The target is a phosphoesterase with this sequence: MTKLLVLSDSHGARDAIKRILNKEQNNVDAVIFLGDGLRDLEQTLAFFPHLRVYSVAGNCDYGALEPLDGLAAFDQTVVFYTHGHMYGVKYDLDTLADAATARGAEVALFGHSHIPHAEQRGNVFLFNPGSCGRCYTGPDTYGLLTLENGAVTAYEHKEVPKQ

The starting design is a 78-residue minibinder: GKLTEEQAEAVIVVLQKAAKKLKKDKKAVAAMDELIRLIKEGADRDEILKLIAEYKNRYGKRNPEFARIMRIMARVLN

Folding the sequences together gives this model.
């Protein structure tokens, strides 16, 4: 069993990332940051030097050296993670789901839309944690996933802690 | 070049699941077990891709699912 913390789209909300990591650092095995705030993340990670962090660049991460897409495995579960701007995720999720399938993934993590989302589409679980700094549909959010033996066994969208 | 640790780990998981699914095709399983061994030994990316192409050509026509797994491997490693 592996527990993932998933964040995205902080857009300058560095303190939101810090509050999330303060709350969750002992509850999760790894952190995945989906872009549009790599500078916010970098400035925060100095306070959390032992976290295992995976990150990708978003469309607003100018000059970033981070990759645009990532692929990793957790508890026999293959996870494709991306900001999503290259896959048209604001319009529909078909291209994202196809990209994950083409890479053998059971999970596709994406951001960019600033809208929390969870959906099983065929053999791929699609998950957007929402924006931790600029959510369009309600409070700012992040995600938690539990991965076991090739599957997502639990997920949750949580509001960014106020303190 | 070399695979990253993350790429190697993910690719090994994909191959292990495929070998379990295709367990009745002994030649396909042996091919995937060899790819896993080479990846664990740190083989060069281009050497792995060449072997993927050879295995797809040799075994893929009679086993469409094996051919699909070799396409996934090529996609991930390119």
């Amino acid at each position: 069993m592996t527990k993932l913390l998933v964040l995205s789209d902080s857009h300058g909300a560095r303190d939101a990332i810090k509050r999330i990591l303060n709350k969750e650092q002992n509850n999760v095995d790894a952190v995945i940051f989906l872009g549009d705030g790599l500078r916010d993340l970098e400035q925060t990670l100095a306070f959390f030097p032992h976290l295992r962090v995976y990150s990708v660049a978003g469309n607003c991460d100018y000059g970033a050296l981070e990759p645009l897409d990532g692929l990793a495995a957790f508890d026999q579960t293959v996870v494709f993670y991306t900001h999503g701007h290259m896959y048209g995720v604001k319009y529909d999720l078909d291209t994202l789901a196809d990209a994950a399938t083409a890479r053998g993934a059971e999970v596709a993590l994406f951001g960019h839309s600033h809208i929390p989302h969870a959906e099983q589409r065929g053999n791929v679980f699609l998950f957007n944690p929402g924006s931790c700094g600029r959510c369009y549909t309600g409070p700012d959010t992040y995600g938690l996933l539990t991965l076991e033996n090739g599957a997502v066994t639990a997920y949750e969208h949580k509001e960014v802690p106020k303190q | 070049g070399k695979l990253t640790e993350e790429q190697a780990e993910a690719v090994i998981v994909v191959l292990q699941k495929a070998a379990k699914k295709l367990k009745k095709d002994k030649k396909a399983v042996a091919a995937m077990d060899e790819l896993i061994r080479l990846i664990k030994e740190g083989a060069d990316r281009d050497e792995i891709l060449k072997l993927i192409a050879e295995y797809k050509n040799r075994y893929g026509k009679r086993n469409p699912e094996f051919a699909r797994i070799m396409r996934i491997m090529a996609r991930v490693l390119n």

All structures and outcomes described here are model predictions, and none comes from an experiment.

The first mutant changes the binder's valine 76 to tryptophan, and it is predicted to impair binding. Val76 sits on helix 4, resting against the target's Leu71, on a strand, and Arg103, on a helix. With tryptophan there, the binder can no longer be placed reliably, so there are no new contacts to read. The indole is probably too bulky for the space. The starting design remains the current lead.

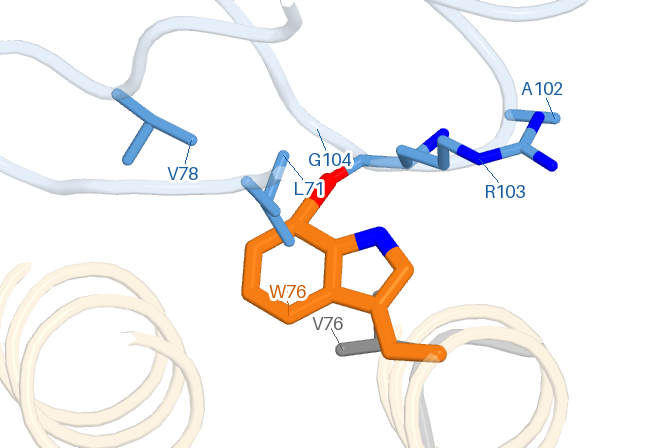
Valine 76 to tryptophan, with the old side chain in gray, the new one in orange, and the target's Leu71, Val78, Ala102, Arg103 and Gly104 in blue. In every panel, a dashed line is a polar contact in that particular model; only those that persist from model to model count as bonds in the text.

Changing valine 76 to tyrosine is also predicted to impair binding. Again no trustworthy complex emerges. Tyrosine is smaller than tryptophan and carries a hydroxyl, but its rigid ring may be just as awkward to fit against the target's Leu71 and Arg103. Valine stays.

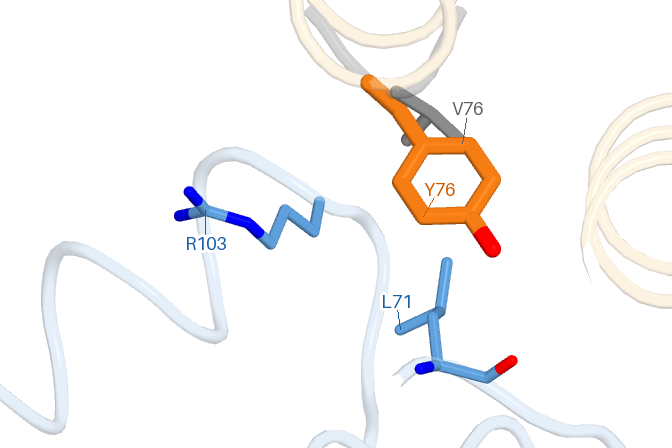
Valine 76 to tyrosine, laid onto the earlier design's pose beside the target's Leu71 and Arg103.

On helix 1, the replacement of valine 14 to arginine is predicted to impair binding. Val14 only grazes the target's Val78, Arg103 and Gly104, and the mutant's position on the target is uncertain. A long, positive side chain might be crowded here or repelled by Arg103, though the contacts cannot settle that. The replacement is dropped.

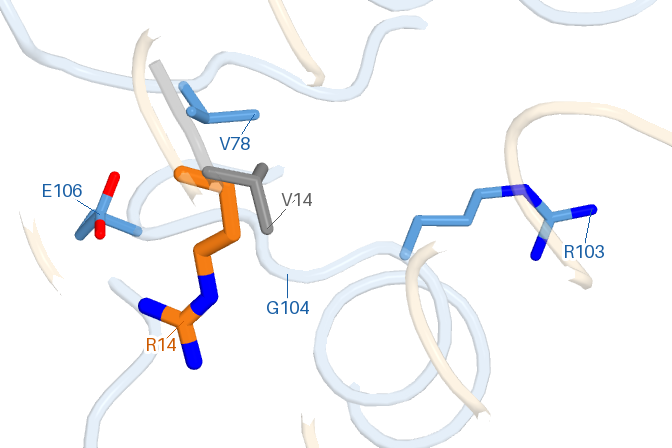
Valine 14 to arginine, with the target's Val78, Arg103, Gly104 and Glu106.

Next comes valine 76 to leucine, and the prediction is impaired binding. Valine's packing against the target's Leu71 and Arg103 gives way to a poorly defined complex. Leucine is hydrophobic too, but it is a carbon longer and branches farther from the backbone, which suggests that extra hydrophobic bulk is unwelcome here even without a ring. The current lead is unchanged.

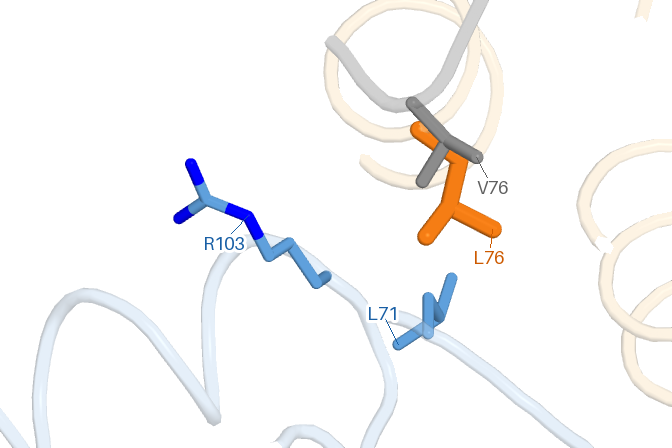
Valine 76 to leucine, next to the target's Leu71 and Arg103.

Taking alanine 10 to methionine is predicted to impair binding. Ala10, on helix 1, lays its methyl group against the target's strand residues Leu71 and Ala72, whereas the mutant finds no dependable seat. If the helix runs close to the strand at this point, a side chain as long as methionine could hold them apart. The mutant is set aside.

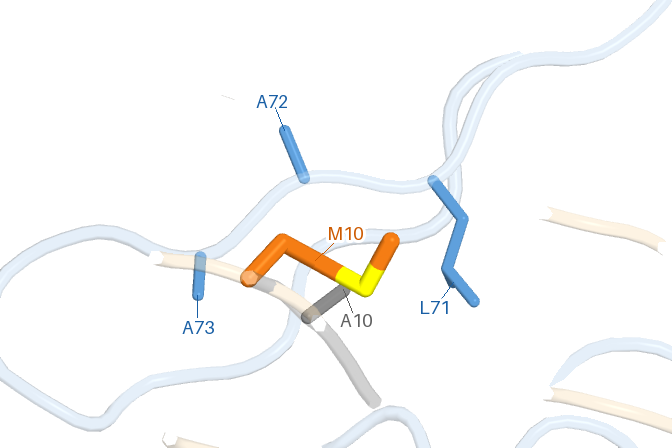
Alanine 10 to methionine, with the target's Leu71, Ala72 and Ala73.

A turn earlier on helix 1, changing glutamate 6 to glutamine is predicted to improve binding. Glu6 simply leans on the target's Tyr54. Gln6 keeps that contact, also packs against the target's Ala72, and hydrogen bonds to Tyr81 and the backbone of Leu71. The side chains are nearly identical in shape, but an amide can donate hydrogen bonds as well as accept them, and it costs less to bury than a carboxylate. That likely explains the gain. Elsewhere, the binder's Arg75 now rests against the target's Arg103. This mutant becomes the current lead.

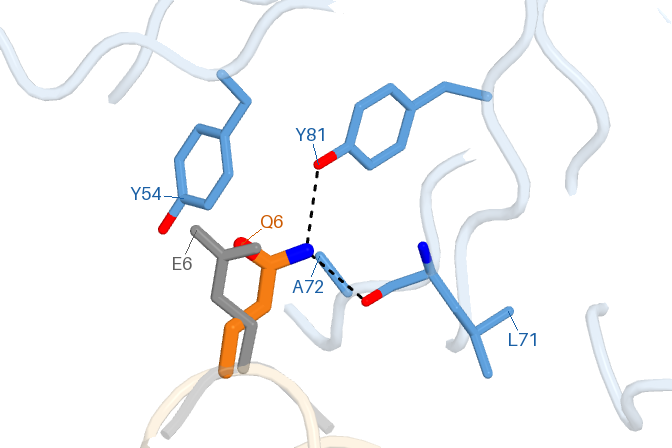
Glutamate 6 to glutamine, among the target's Tyr54, Leu71, Ala72 and Tyr81.

With Gln6 in place, lysine 17 to aspartate is predicted to impair binding severely. Lys17 reaches from helix 1 to the target's loops, hydrogen bonding to the backbone of Gln76 and forming a salt bridge with Glu106. The aspartate mutant has no convincing bound arrangement. Its short, acidic side chain could supply neither interaction and would presumably be repelled by Glu106. Lysine is retained.

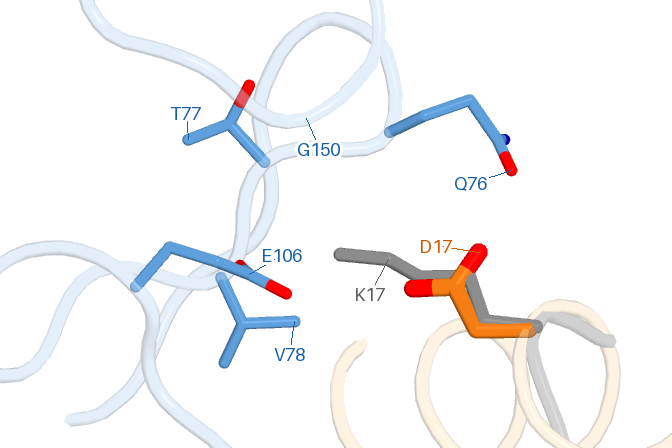
Lysine 17 to aspartate, laid onto the earlier design's pose near the target's Gln76, Thr77, Val78 and Glu106.

On helix 4, arginine 75 to isoleucine is predicted to improve binding. Arg75 lies against the target's Ala102 and Arg103, which brings like charges close together. Ile75 still packs against Arg103 but is neutral, so the benefit plausibly comes from relieving repulsion while offering a nonpolar surface to the arginine's aliphatic stem. The binder's Val13 loses touch with the target's Val78, apparently a tolerable loss. The current lead now carries Gln6 and Ile75.

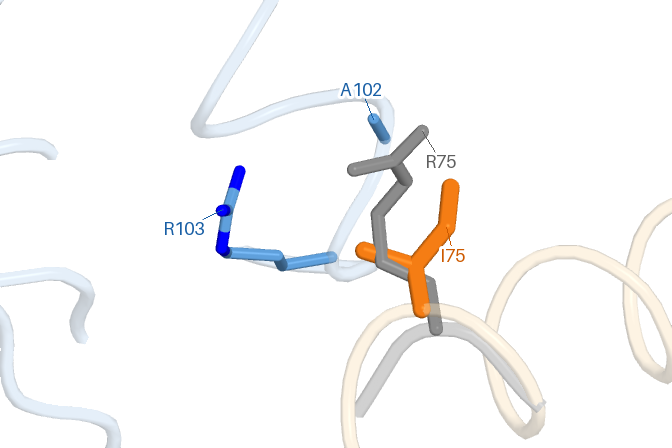
Arginine 75 to isoleucine, beside the target's Ala102 and Arg103.

Changing valine 76 to glutamate leaves predicted binding about the same. Glu76 keeps valine's contact with the target's Leu71 and trades packing against Arg103 for a salt bridge to it. The binder's Val13 regains the target's Val78, but its Ile72 and Ile75 come away from the target's Gly104 and Arg103, respectively. The gains and losses seem to cancel. Charge pairing may be why glutamate is tolerated where the similarly sized leucine is not, although leucine is tested only in the starting design. The current lead keeps Val76.

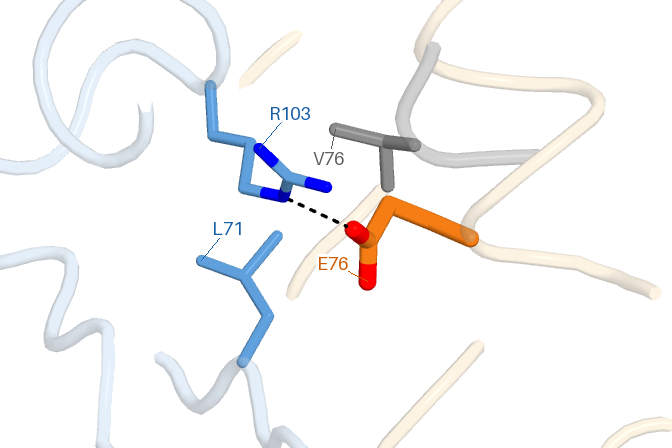
Valine 76 to glutamate, with the target's Leu71 and Arg103.

For glutamine 6 to tyrosine, the prediction is impaired binding. Tyr6 still touches the target's Tyr54 and finds a hydrogen bond to the backbone of Val53. However, it gives up glutamine's packing against Ala72 and its hydrogen bonds to Leu71 and Tyr81. The ring apparently carries its polar group too far out to serve those partners, and Gln6 stays.

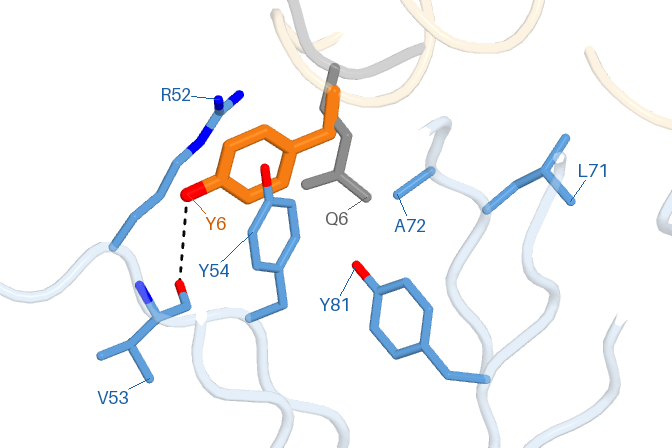
Glutamine 6 to tyrosine, with the target's Val53, Tyr54, Leu71, Ala72 and Tyr81.

The replacement of alanine 10 to valine is predicted to improve binding greatly. Val10 touches the same target residues as alanine, Leu71 and Ala72, so the contacts alone do not explain the size of the effect. A reasonable inference is that valine's short branches fill space that alanine leaves empty, without needing the depth that methionine would. Val10 joins Gln6 and Ile75 in the current lead.

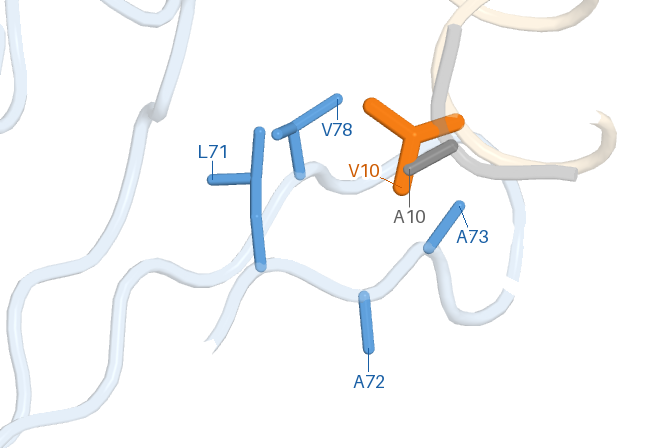
Alanine 10 to valine, with the target's Leu71, Ala72, Ala73 and Val78.

On helix 2, lysine 40 to glutamate makes no appreciable difference to predicted binding. Neither side chain has a persistent contact with the target, so the reversed charge presumably has little to act on. The replacement is not carried forward.

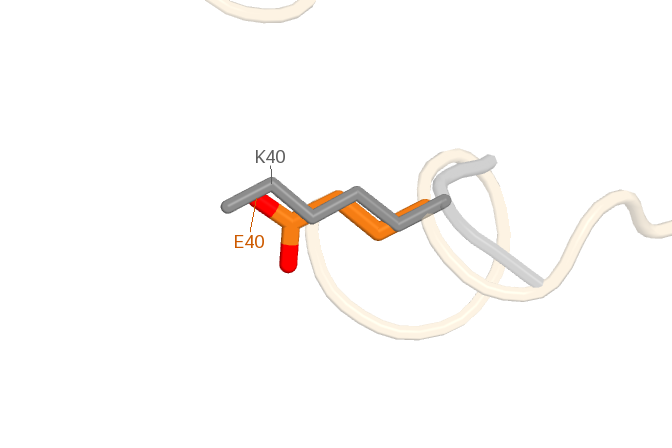
Lysine 40 to glutamate, with no target residue near enough to be drawn.

Trimming lysine 17 to alanine is predicted to impair binding. The salt bridge to the target's Glu106 goes, along with lysine's hydrogen bond and packing at Gln76, and Ala17 touches Asp75 instead. The whole binder shifts, bringing its Val14 and Ala18 against the target's Gln76. Farther along the helix, Gln6 picks up packing against the target's Leu71 but loses Tyr54, Ala72 and the hydrogen bond to Tyr81. Lys17 thus appears to help hold all of helix 1 in register, and it is kept.

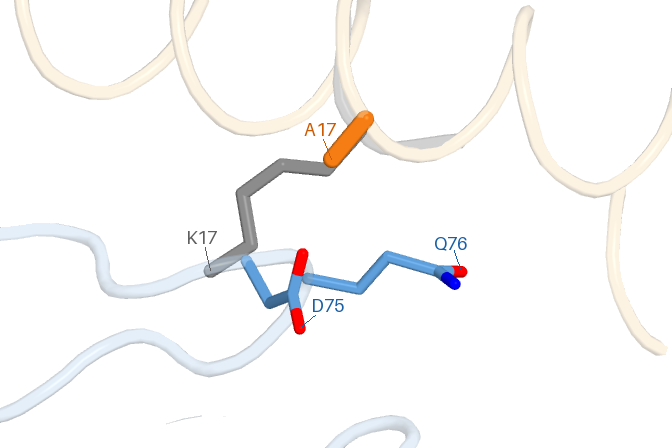
Lysine 17 to alanine, with the old binder laid onto the new pose beside the target's Asp75 and Gln76.

A mutant taking glutamine 6 to isoleucine is predicted to impair binding. Ile6 retains only the contact with the target's Ala72, losing Tyr54 and the hydrogen bonds to Leu71 and Tyr81. Taken with glutamate and tyrosine, this suggests that the site rewards a neutral polar group at glutamine's reach, which hydrophobic surface cannot replace. The current lead stands.

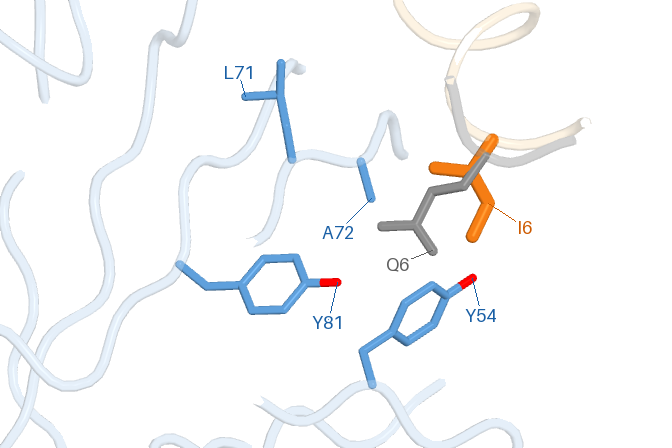
Glutamine 6 to isoleucine, among the target's Tyr54, Leu71, Ala72 and Tyr81.

Changing valine 10 to glutamine is predicted to impair binding sharply. Where valine nestles against the target's Leu71 and Ala72, glutamine leaves the binder without a reliable placement. Like methionine, it is probably too long, and it would also push a polar amide into a largely nonpolar patch. Valine is retained.

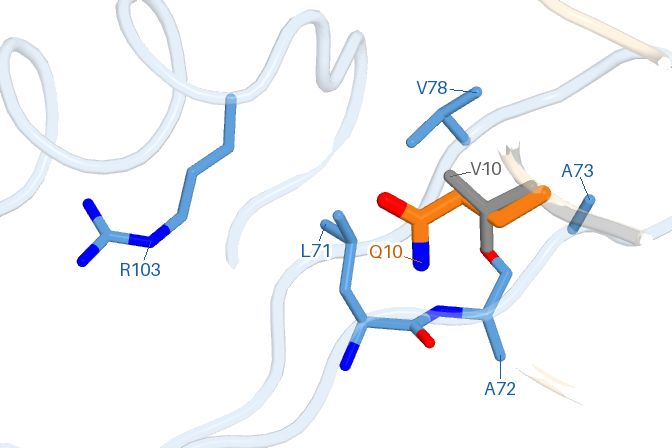
Valine 10 to glutamine, laid onto the earlier design's pose with the target's Leu71, Ala72, Ala73, Val78 and Arg103.

The best design overall combines glutamate 6 to glutamine, alanine 10 to valine and arginine 75 to isoleucine. Its interface is modelled with confidence, and it is predicted to bind far better than the starting design.

Its sequence is: GKLTEQQAEVVIVVLQKAAKKLKKDKKAVAAMDELIRLIKEGADRDEILKLIAEYKNRYGKRNPEFARIMRIMAIVLN

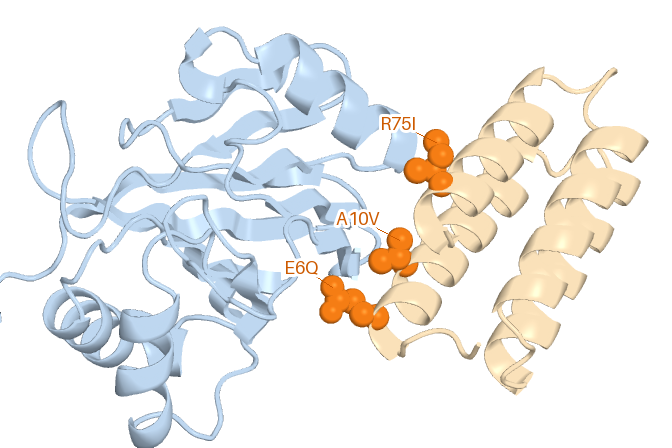
The whole final complex, with the target in pale blue, the binder in pale orange, and the side chains that differ from the start as orange spheres.

For this target, the predictions favor a binder that lays helix 1 along the strand from Leu71 to Ala73. Binder position 6 does best with glutamine, which hydrogen bonds to the target's Tyr81 and Leu71 backbone; glutamate, tyrosine and isoleucine all fare worse. Position 10 prefers compact, hydrophobic valine, with alanine seemingly too small and methionine and glutamine too long. The binder's Val13 adds packing against the target's Ala73 and Gln76. Position 17 favors a long, positive lysine that reaches the target's Glu106 and Gln76 backbone, and an acid there is especially to be avoided.

On helix 4, the binder's Ile72, Ile75 and Val76 gather around the target's Arg103. Here the predictions favor modest, branched hydrophobic side chains, with glutamate an even trade at position 76. They disfavor leucine or aromatic rings at 76, and arginine at binder positions 14 and 75, both of which lie near the target's Arg103.